# Refining a minibinder against a SpoIIAA-like protein

The starting design is a helical minibinder of 63 residues that lies across the helices and adjoining loops of a SpoIIAA-like protein from Alkalimarinus.

Target: MSEVLNEKYTIRPAHDILYVSLAGSWSPNDTLRFLTDYKRQVSKYFAQEWACVMQLSELEMLIEEDFQIETFKALNTWGFIKGMGAMAIIVGHENRDHLLFQFEEILKGKQPFQTSVFRSNEEADAWLRLRGFKAKLLAEEYGALQFGS

Starting design: DREFGYPLDDERAARIVEWLAPYYPDLLRRASAGTDDPEEIVRAAYNKLEDYFDYLVDKVLGR

Predicted starting complex, target first:
Amino acid sequence: MSEVLNEKYTIRPAHDILYVSLAGSWSPNDTLRFLTDYKRQVSKYFAQEWACVMQLSELEMLIEEDFQIETFKALNTWGFIKGMGAMAIIVGHENRDHLLFQFEEILKGKQPFQTSVFRSNEEADAWLRLRGFKAKLLAEEYGALQFGS
Amino acid sequence: DREFGYPLDDERAARIVEWLAPYYPDLLRRASAGTDDPEEIVRAAYNKLEDYFDYLVDKVLGR
Repeated sequence: MSEVLNEKYTIRPAHDILYVSLAGSWSPNDTLRFLTDYKRQVSKYFAQEWACVMQLSELEMLIEEDFQIETFKALNTWGFIKGMGAMAIIVGHENRDHLLFQFEEILKGKQPFQTSVFRSNEEADAWLRLRGFKAKLLAEEYGALQFGS
Repeated sequence: DREFGYPLDDERAARIVEWLAPYYPDLLRRASAGTDDPEEIVRAAYNKLEDYFDYLVDKVLGR
């Protein structure tokens, strides 16, 4: 089982990166189902330091805000213990101030892993490559490597 | 007990303990009550965190 796909989230391991997309409005039930699947993917596929890409452009809101903030904080702590060295967060222009506040609270304070926020998958992948993770090359970069060898 | 995905050496364990202290002081206090070994402290803290998630899943998703 190489990935998790449903209407609320996807979780796809690739090399040393976990690509995650979140969508819609989440109840505590949705978050705990996600947490269970997320932990299973990390435990099954990563035997080295890894990074997470969190694509949030389709995420609308987290219901029961205090529960959600504390649960995602705990999940991020769990991830760090399991070897997560970086988290790239991708926000869309449509993400509301409310959602951005929720994720700012989740990541508030000093984090034991490196974090950064981006507007595109390409920016996040480039940042992760600079940090030594095996992110997907841009199509232009891949083409240049093939022709240059 | 539970898998870390890759080996936990003393240096990595010490870094984890250092980074957890400001966020989870009660967890680390309980985990370190019986040992000074950073690897044992991290394993105990990890197990407590796993127990917490199991509790939440059972309580919220039913069982």

The binder's third helix runs along a largely nonpolar target surface that includes Leu32, Ala74 and Trp78. Its first helix covers target Phe80 and Ile81, while its N-terminal loop rests by the target loop around Ala47.

All structures here are computed models, and every binding outcome is a prediction drawn from them. Each mutant is made from the working design, the best so far, and its changes are carried forward only if it does better.

## Mutant 1

Glutamate 50 changes to tryptophan and phenylalanine 53 to tyrosine. Glu50 forms a salt bridge with target Lys39 and a hydrogen bond with Trp78; Phe53 sits among target Leu35, Lys39, Ala74 and Trp78.

The mutant is predicted to bind far less strongly than the working design. No reliable pose emerges. Lost charge pairing or crowding could be responsible.

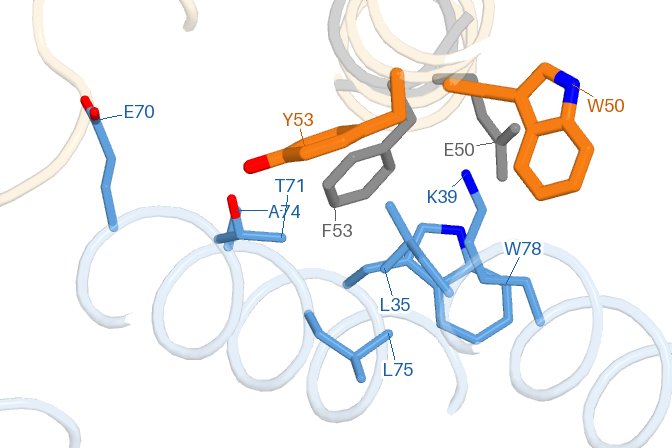
Glutamate 50 to tryptophan and phenylalanine 53 to tyrosine near target Lys39 and Trp78, with old side chains gray, new ones orange and target residues blue. These views use one predicted model apiece and draw its polar contacts as dashes; the text follows the consensus of the predictions, so the two can differ.

## Mutant 2

Tyrosine 46 changes to glutamine, again with phenylalanine 53 to tyrosine. Tyr46 lies against target Trp78, Ile81 and Lys82, and Phe53 on the other side of Trp78.

Predicted binding deteriorates sharply. Gln46 no longer reaches Lys82, and Tyr53 hydrogen-bonds to the target backbone at Ala74 and Leu75. Those bonds may not repay burying a hydroxyl, though losing the ring at 46 could matter as much.

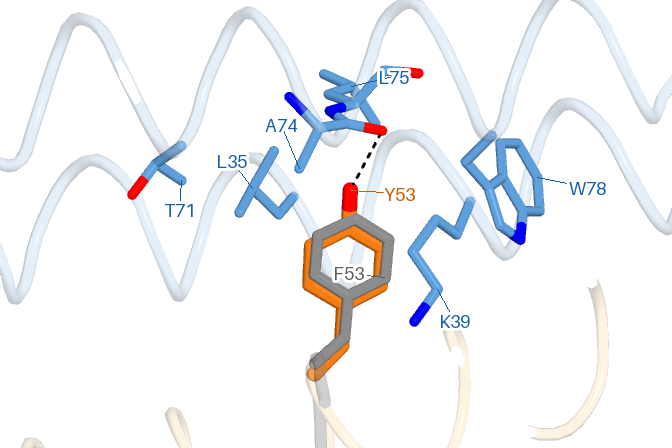
Phenylalanine 53 to tyrosine among target Leu35, Ala74, Leu75 and Trp78.

## Mutant 3

Leucine 28 changes to tyrosine. Leu28, in the second helix, has no lasting contact with the target.

The modeled complex suggests tighter binding, and the change is kept. Tyr28 also stays off the target. Binder Trp19 takes over from Tyr23 in hydrogen-bonding to the backbone of target Lys110, and binder Leu49 reaches target Ala74. Any benefit is presumably indirect.

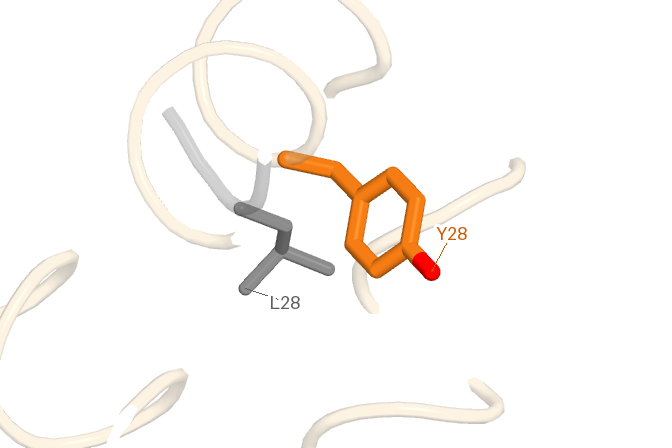
Leucine 28 to tyrosine, with no target residue near enough to show.

## Mutant 4

Tyrosine 52 changes to lysine and valine 60 to arginine. Tyr52 touches target Ala74, while Val60 nestles among target Pro28, Asn29, Leu32 and Phe67.

Against the working design, this pair likely loses on binding. Lys52 forms a salt bridge with target Glu70. Arg60 hydrogen-bonds to Asn29 but leaves Phe67, and binder Trp19 loses its bond to target Lys110. A long, charged side chain may suit Val60's mostly nonpolar site poorly.

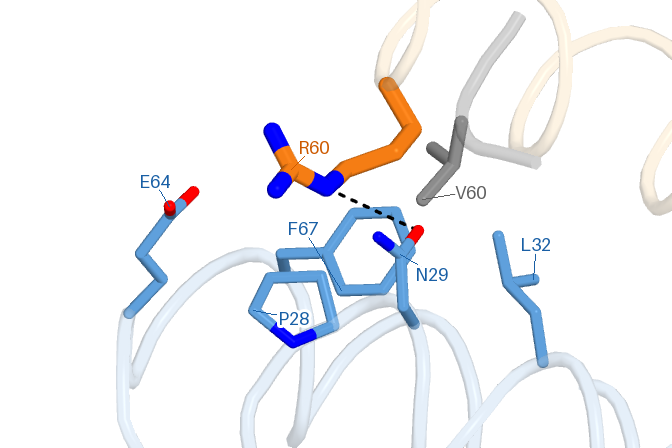
Valine 60 to arginine beside target Pro28, Asn29, Leu32 and Phe67.

## Mutant 5

Leucine 56 changes to aspartate, together with valine 60 to arginine. Both original side chains, a helical turn apart, cover target Leu32.

Predicted engagement of the target wanes. Asp56 lies against Leu32 and Phe67, and Arg60 pairs with target Glu64. The salt bridge apparently cannot offset placing charges on a hydrophobic patch.

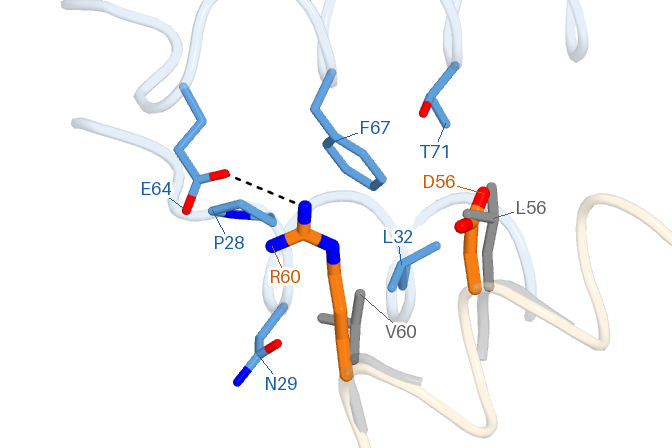
Leucine 56 to aspartate and valine 60 to arginine near target Leu32, Glu64 and Phe67.

## Mutant 6

Leucine 56, the neighbor of target Leu32, changes to aspartate alone.

In the model, this mutant seems to bind far less strongly, and it finds no dependable pose. A carboxylate is costly to strip of water, which probably makes it a poor partner for leucine. The accompanying Arg60 may have softened that cost in mutant 5.

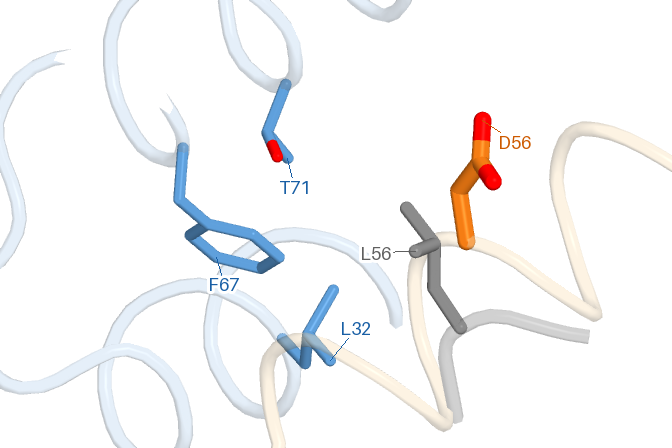
Leucine 56 to aspartate, overlaid on the earlier pose by target Leu32, Phe67 and Thr71.

## Mutant 7

Glutamate 50 changes to arginine, reversing the charge of the residue that bonds to target Lys39 and Trp78.

Relative to the working design, predicted binding deteriorates. Arg50 makes no stable contact with the target. Like tryptophan earlier, it cannot supply the negative charge that Lys39 appears to favor.

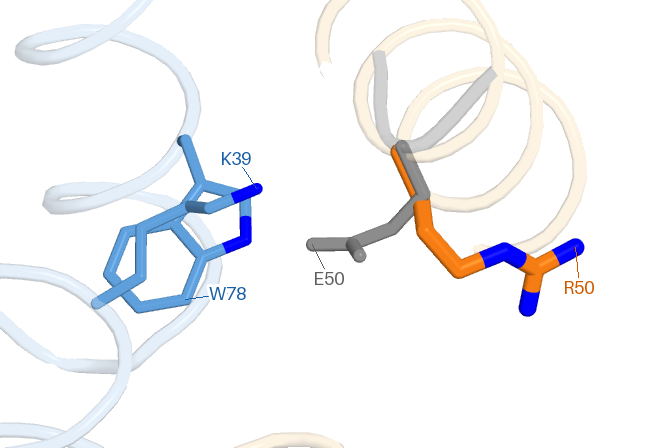
Glutamate 50 to arginine near target Lys39 and Trp78.

## Mutant 8

Phenylalanine 4 changes to aspartate. Phe4, in the N-terminal loop, leans on target Ile81.

The modeled complex suggests essentially unchanged binding, so Phe4 stays. Asp4 meets target Ser43, and binder Gly5 and Tyr6 form backbone hydrogen bonds with target Ser43 and Phe46. Binder Glu3 and Trp19 lose theirs to the target. The loop seems to trade one set of contacts for a comparable one.

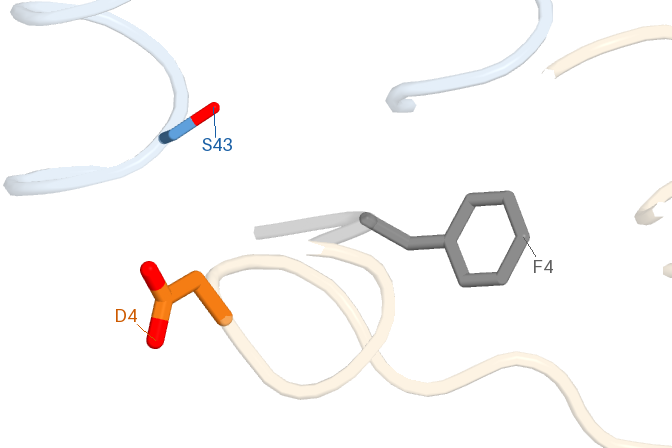
Phenylalanine 4 to aspartate by target Ser43, with the old binder overlaid on the new pose.

## Mutant 9

Glycine 5 changes to asparagine and tyrosine 52 to lysine. Gly5 only grazes target Phe46, Ala47, Gln48 and Lys82; Tyr52 rests on target Ala74.

This pair likely wins on binding, and both changes enter the working design. Asn5 hydrogen-bonds to the backbone of Phe46 and contacts Ala47, while Lys52 again pairs with target Glu70. Either could supply the gain. Since lysine is tolerated here, suspicion for mutant 4 falls more on Arg60.

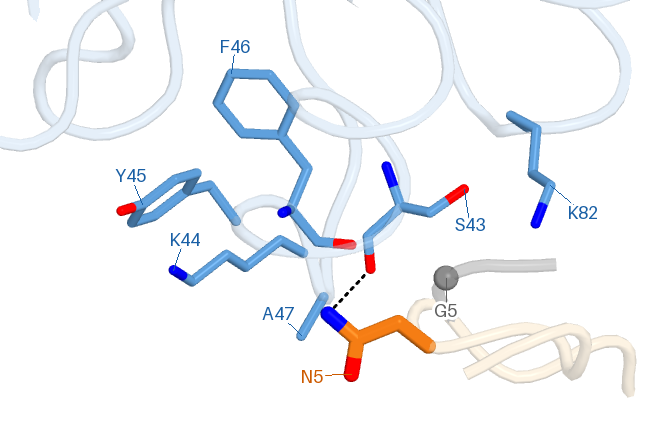
Glycine 5 to asparagine beside target Phe46, Ala47 and Lys82.

## Mutant 10

Leucine 61 changes to aspartate. At the end of the third helix, Leu61 touches target Asn29, Leu32 and Arg33.

Computed engagement of the target weakens. Asp61 keeps none of these contacts and forms no salt bridge with Arg33. Nonpolar coverage seems more useful here than a potentially complementary charge.

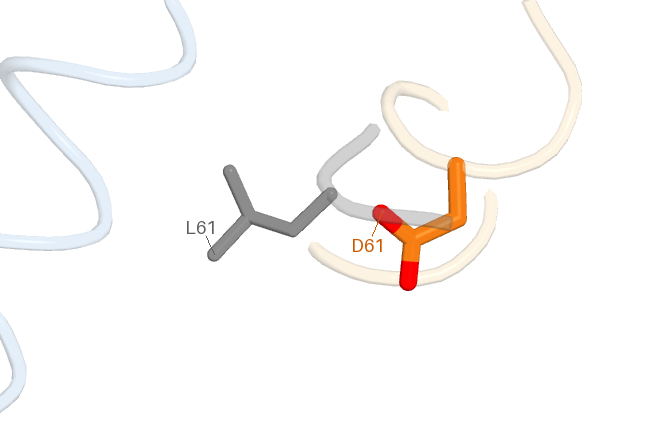
Leucine 61 to aspartate, with the old binder overlaid on the new pose and no target residue within range.

## Mutant 11

Arginine 15 changes to histidine and tyrosine 23 to glutamate, both in the first helix. Arg15 has no consistent target contact, and Tyr23 lies against target Lys110.

The mutant is predicted to bind more strongly and becomes the working design. His15 meets target Phe80, Glu23 stays against Lys110, and binder Trp19 regains a hydrogen bond to that lysine's backbone. Ring packing or charge attraction could each help, although Glu23 shows no salt bridge.

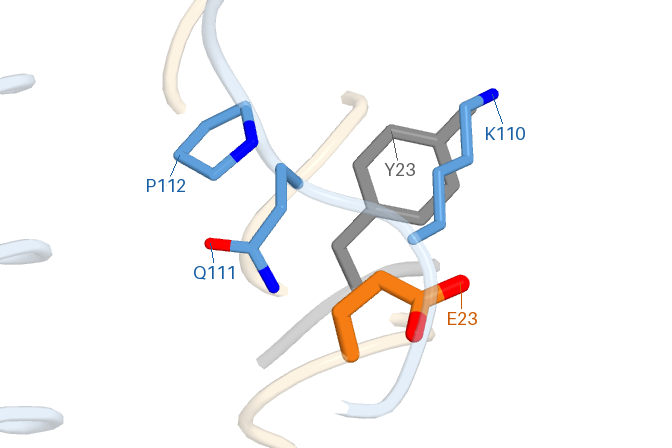
Tyrosine 23 to glutamate near target Lys110, Gln111 and Pro112.

## Mutant 12

Arginine 12 changes to methionine and leucine 49 to glutamate. Arg12 hydrogen-bonds to the backbone of target Ile81; Leu49 covers target Thr77 and Trp78.

Predicted binding falls steeply, leaving no trustworthy pose. Methionine cannot donate arginine's hydrogen bond, and glutamate brings charge to a largely nonpolar contact. Either might be enough.

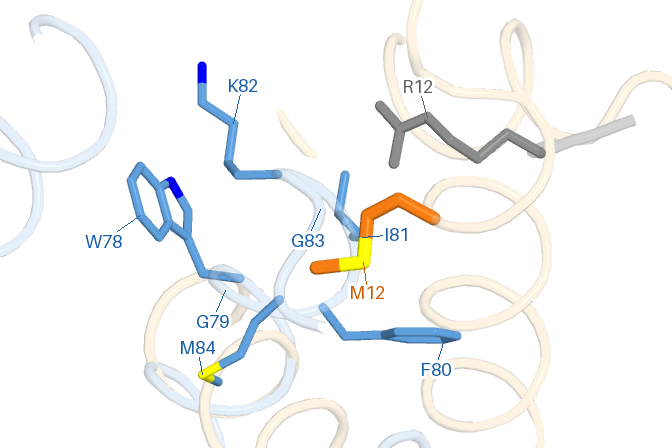
Arginine 12 to methionine, overlaid on the earlier pose near target Phe80, Ile81 and Lys82.

## Mutant 13

Tyrosine 6 changes to glutamine and glutamate 23 to lysine. Tyr6 spans target Ala47, Gln48, Glu49 and Gly83, while Glu23 adjoins target Lys110.

The modeled complex suggests much looser binding. Gln6 hydrogen-bonds to the target backbone at Phe46 and Lys82, and Lys23 to that of Lys110. These bonds may not compensate for the lost ring or for bringing like charges together.

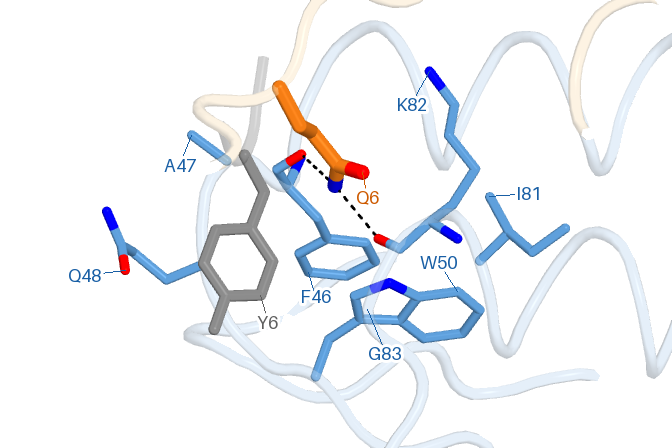
Tyrosine 6 to glutamine among target Phe46, Ala47, Lys82 and Gly83.

## Mutant 14

Tyrosine 6 changes to methionine and tyrosine 24 to valine. Tyr6 covers target Ala47 through Glu49 and Gly83; Tyr24 touches target Thr77.

This pair likely loses on binding by a wide margin. The binder shifts position, Met6 retains only Glu49 and Gly83, and Val24 loses touch with the target. The smaller side chains probably cover too little surface.

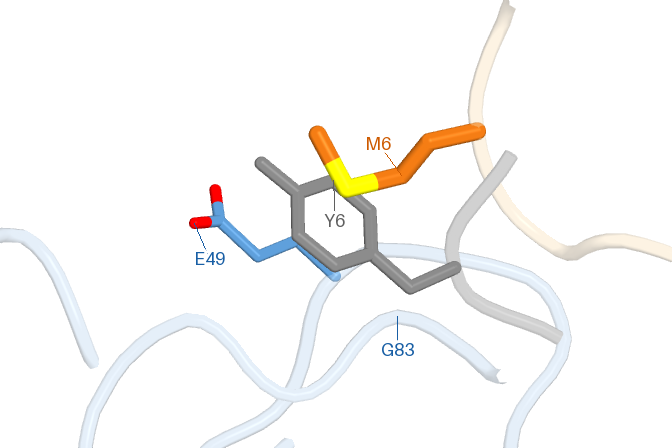
Tyrosine 6 to methionine by target Glu49 and Gly83, with the old binder overlaid on the new pose.

## Mutant 15

Leucine 49 changes to valine and phenylalanine 53 to tyrosine. Both original residues press against target Trp78.

Predicted engagement drops sharply, and no convincing pose is found. Valine is shorter than leucine and less suited to a helix. Tyr53 now recurs in several poor mutants but never appears alone, so its share remains uncertain.

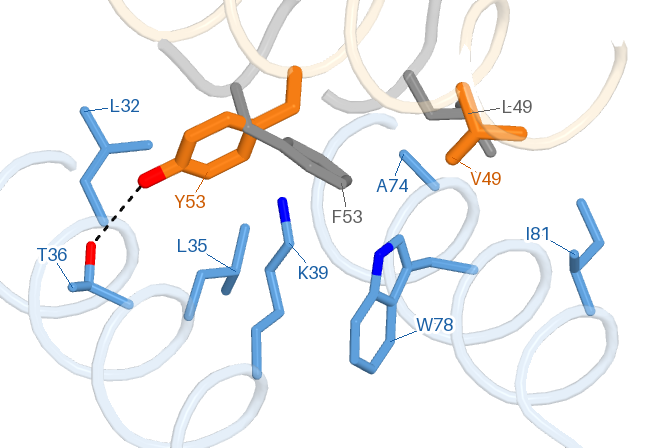
Leucine 49 to valine and phenylalanine 53 to tyrosine near target Leu35, Ala74 and Trp78.

## Mutant 16

Leucine 49, which rests on target Thr77 and Trp78, changes to methionine.

The mutant is expected to bind far less strongly. Met49 keeps both contacts and adds target Ala74, while hydrogen bonds from binder Arg12 and Trp19 are redirected or lost. The contacts do not readily explain so large a drop; leucine's particular shape may matter.

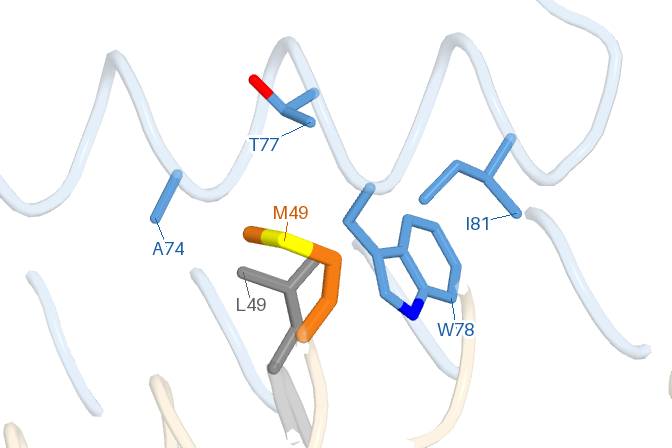
Leucine 49 to methionine against target Ala74, Thr77 and Trp78.

## Mutant 17

Tyrosine 6 changes to phenylalanine and tyrosine 46 to glutamate. Tyr6 lies along target Ala47 through Glu49; Tyr46 covers target Trp78 and Ile81 and hydrogen-bonds to Lys82.

Computed binding deteriorates greatly. Phe6 preserves most of its predecessor's contacts, whereas Glu46 forms a salt bridge with Lys82 but leaves Trp78 and Ile81. Binder Glu3 and Phe4 also lose contacts. Removing the ring at 46, as in mutant 2, is a plausible but unisolated cause.

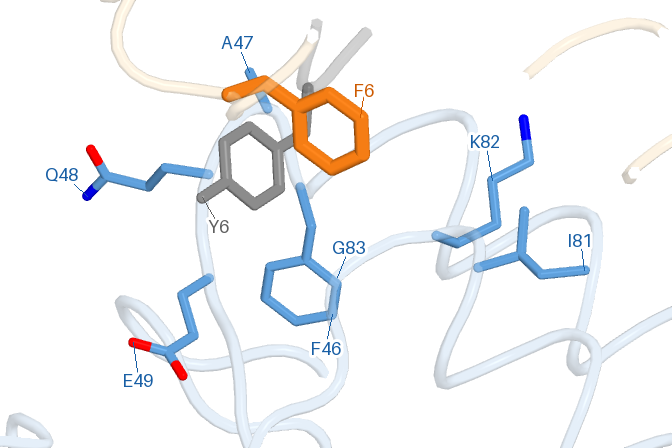
Tyrosine 6 to phenylalanine near target Ala47, Gln48, Glu49 and Gly83.

## Mutant 18

Tyrosine 6 changes to histidine and leucine 49 to isoleucine. Tyr6 meets target Ala47 through Glu49 and Gly83, and Leu49 meets target Thr77 and Trp78.

The model suggests that binding loosens greatly. His6 gives up Ala47 and Gln48, while Ile49 keeps leucine's partners. The smaller ring may be responsible, but the methionine mutant warns that retaining contacts at 49 is not sufficient.

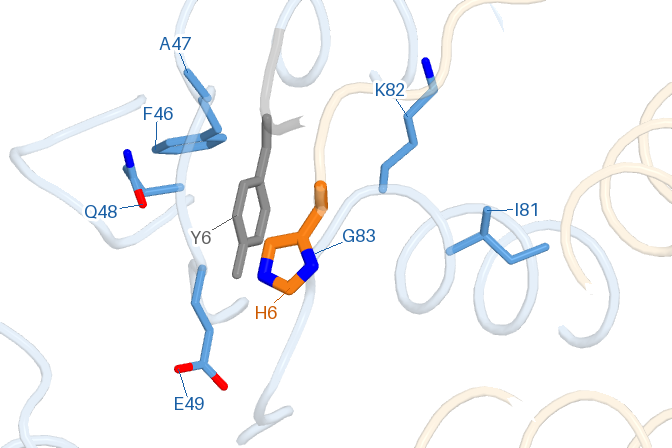
Tyrosine 6 to histidine near target Ala47, Gln48, Glu49 and Gly83.

## Mutant 19

Asparagine 5 changes to isoleucine. Asn5 contacts target Phe46 and Ala47 and hydrogen-bonds to the Phe46 backbone.

Against the working design, the mutant likely loses on binding. Ile5 merely brushes target Ile81 and Lys82. Its side chain cannot hydrogen-bond, suggesting that asparagine's amide helps secure this loop.

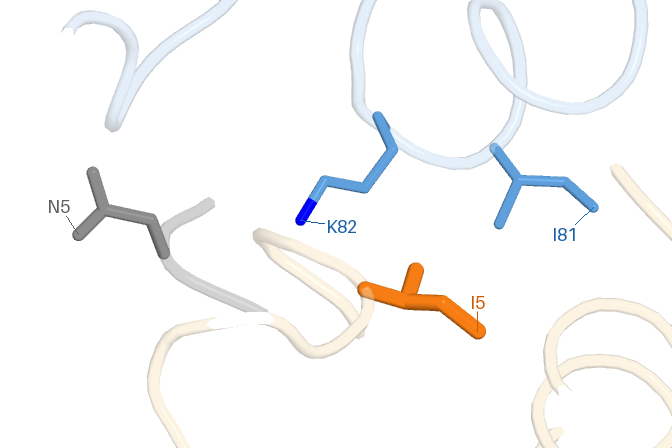
Asparagine 5 to isoleucine by target Ile81 and Lys82, with the old binder overlaid on the new pose.

## The final design

The best design is mutant 11, predicted to bind far better than the start, with a confidently modeled interface. It carries glycine 5 to asparagine, arginine 15 to histidine, tyrosine 23 to glutamate, leucine 28 to tyrosine and tyrosine 52 to lysine.

Final design: DREFNYPLDDERAAHIVEWLAPEYPDLYRRASAGTDDPEEIVRAAYNKLEDKFDYLVDKVLGR

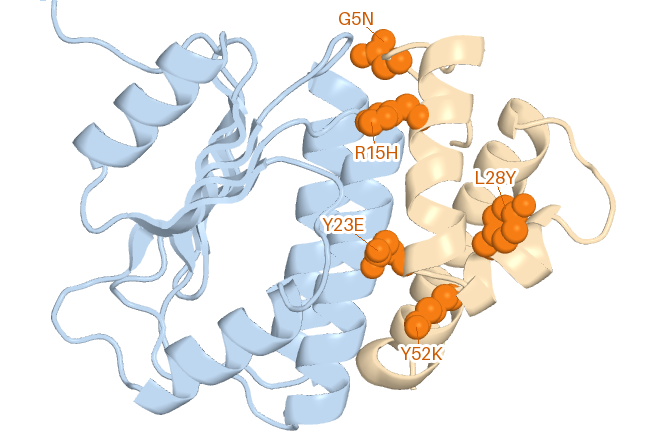
The final complex, with the target pale blue, the binder pale orange and side chains that differ from the start as orange spheres.

## What the target wants

The predictions favor a nonpolar face on the binder's third helix. Tyr46, Leu49 and Phe53 surround target Trp78, while Leu56, Val60 and Leu61 cover target Leu32. Single changes support leucine at 49, 56 and 61; the case for Tyr46, Phe53 and Val60 rests on paired changes.

Alongside this face, they favor an acid at binder position 50 for target Lys39 and accommodate Lys52 opposite target Glu70. The binder's loop does best with hydrogen-bonding Asn5 and, on paired evidence, Tyr6, while position 4 tolerates aspartate. In the first helix, Arg12, Ile16 and Trp19 hold the target surface around Phe80 and Ile81, with His15 and Glu23 favored as a pair. Tyr28 appears to help from outside the interface.

The models argue against putting charge on the nonpolar face, reversing the charge at 50, or assuming that another hydrophobic residue can replace Leu49. A new hydrogen bond or salt bridge seldom improves predicted binding when it costs well-fitted packing.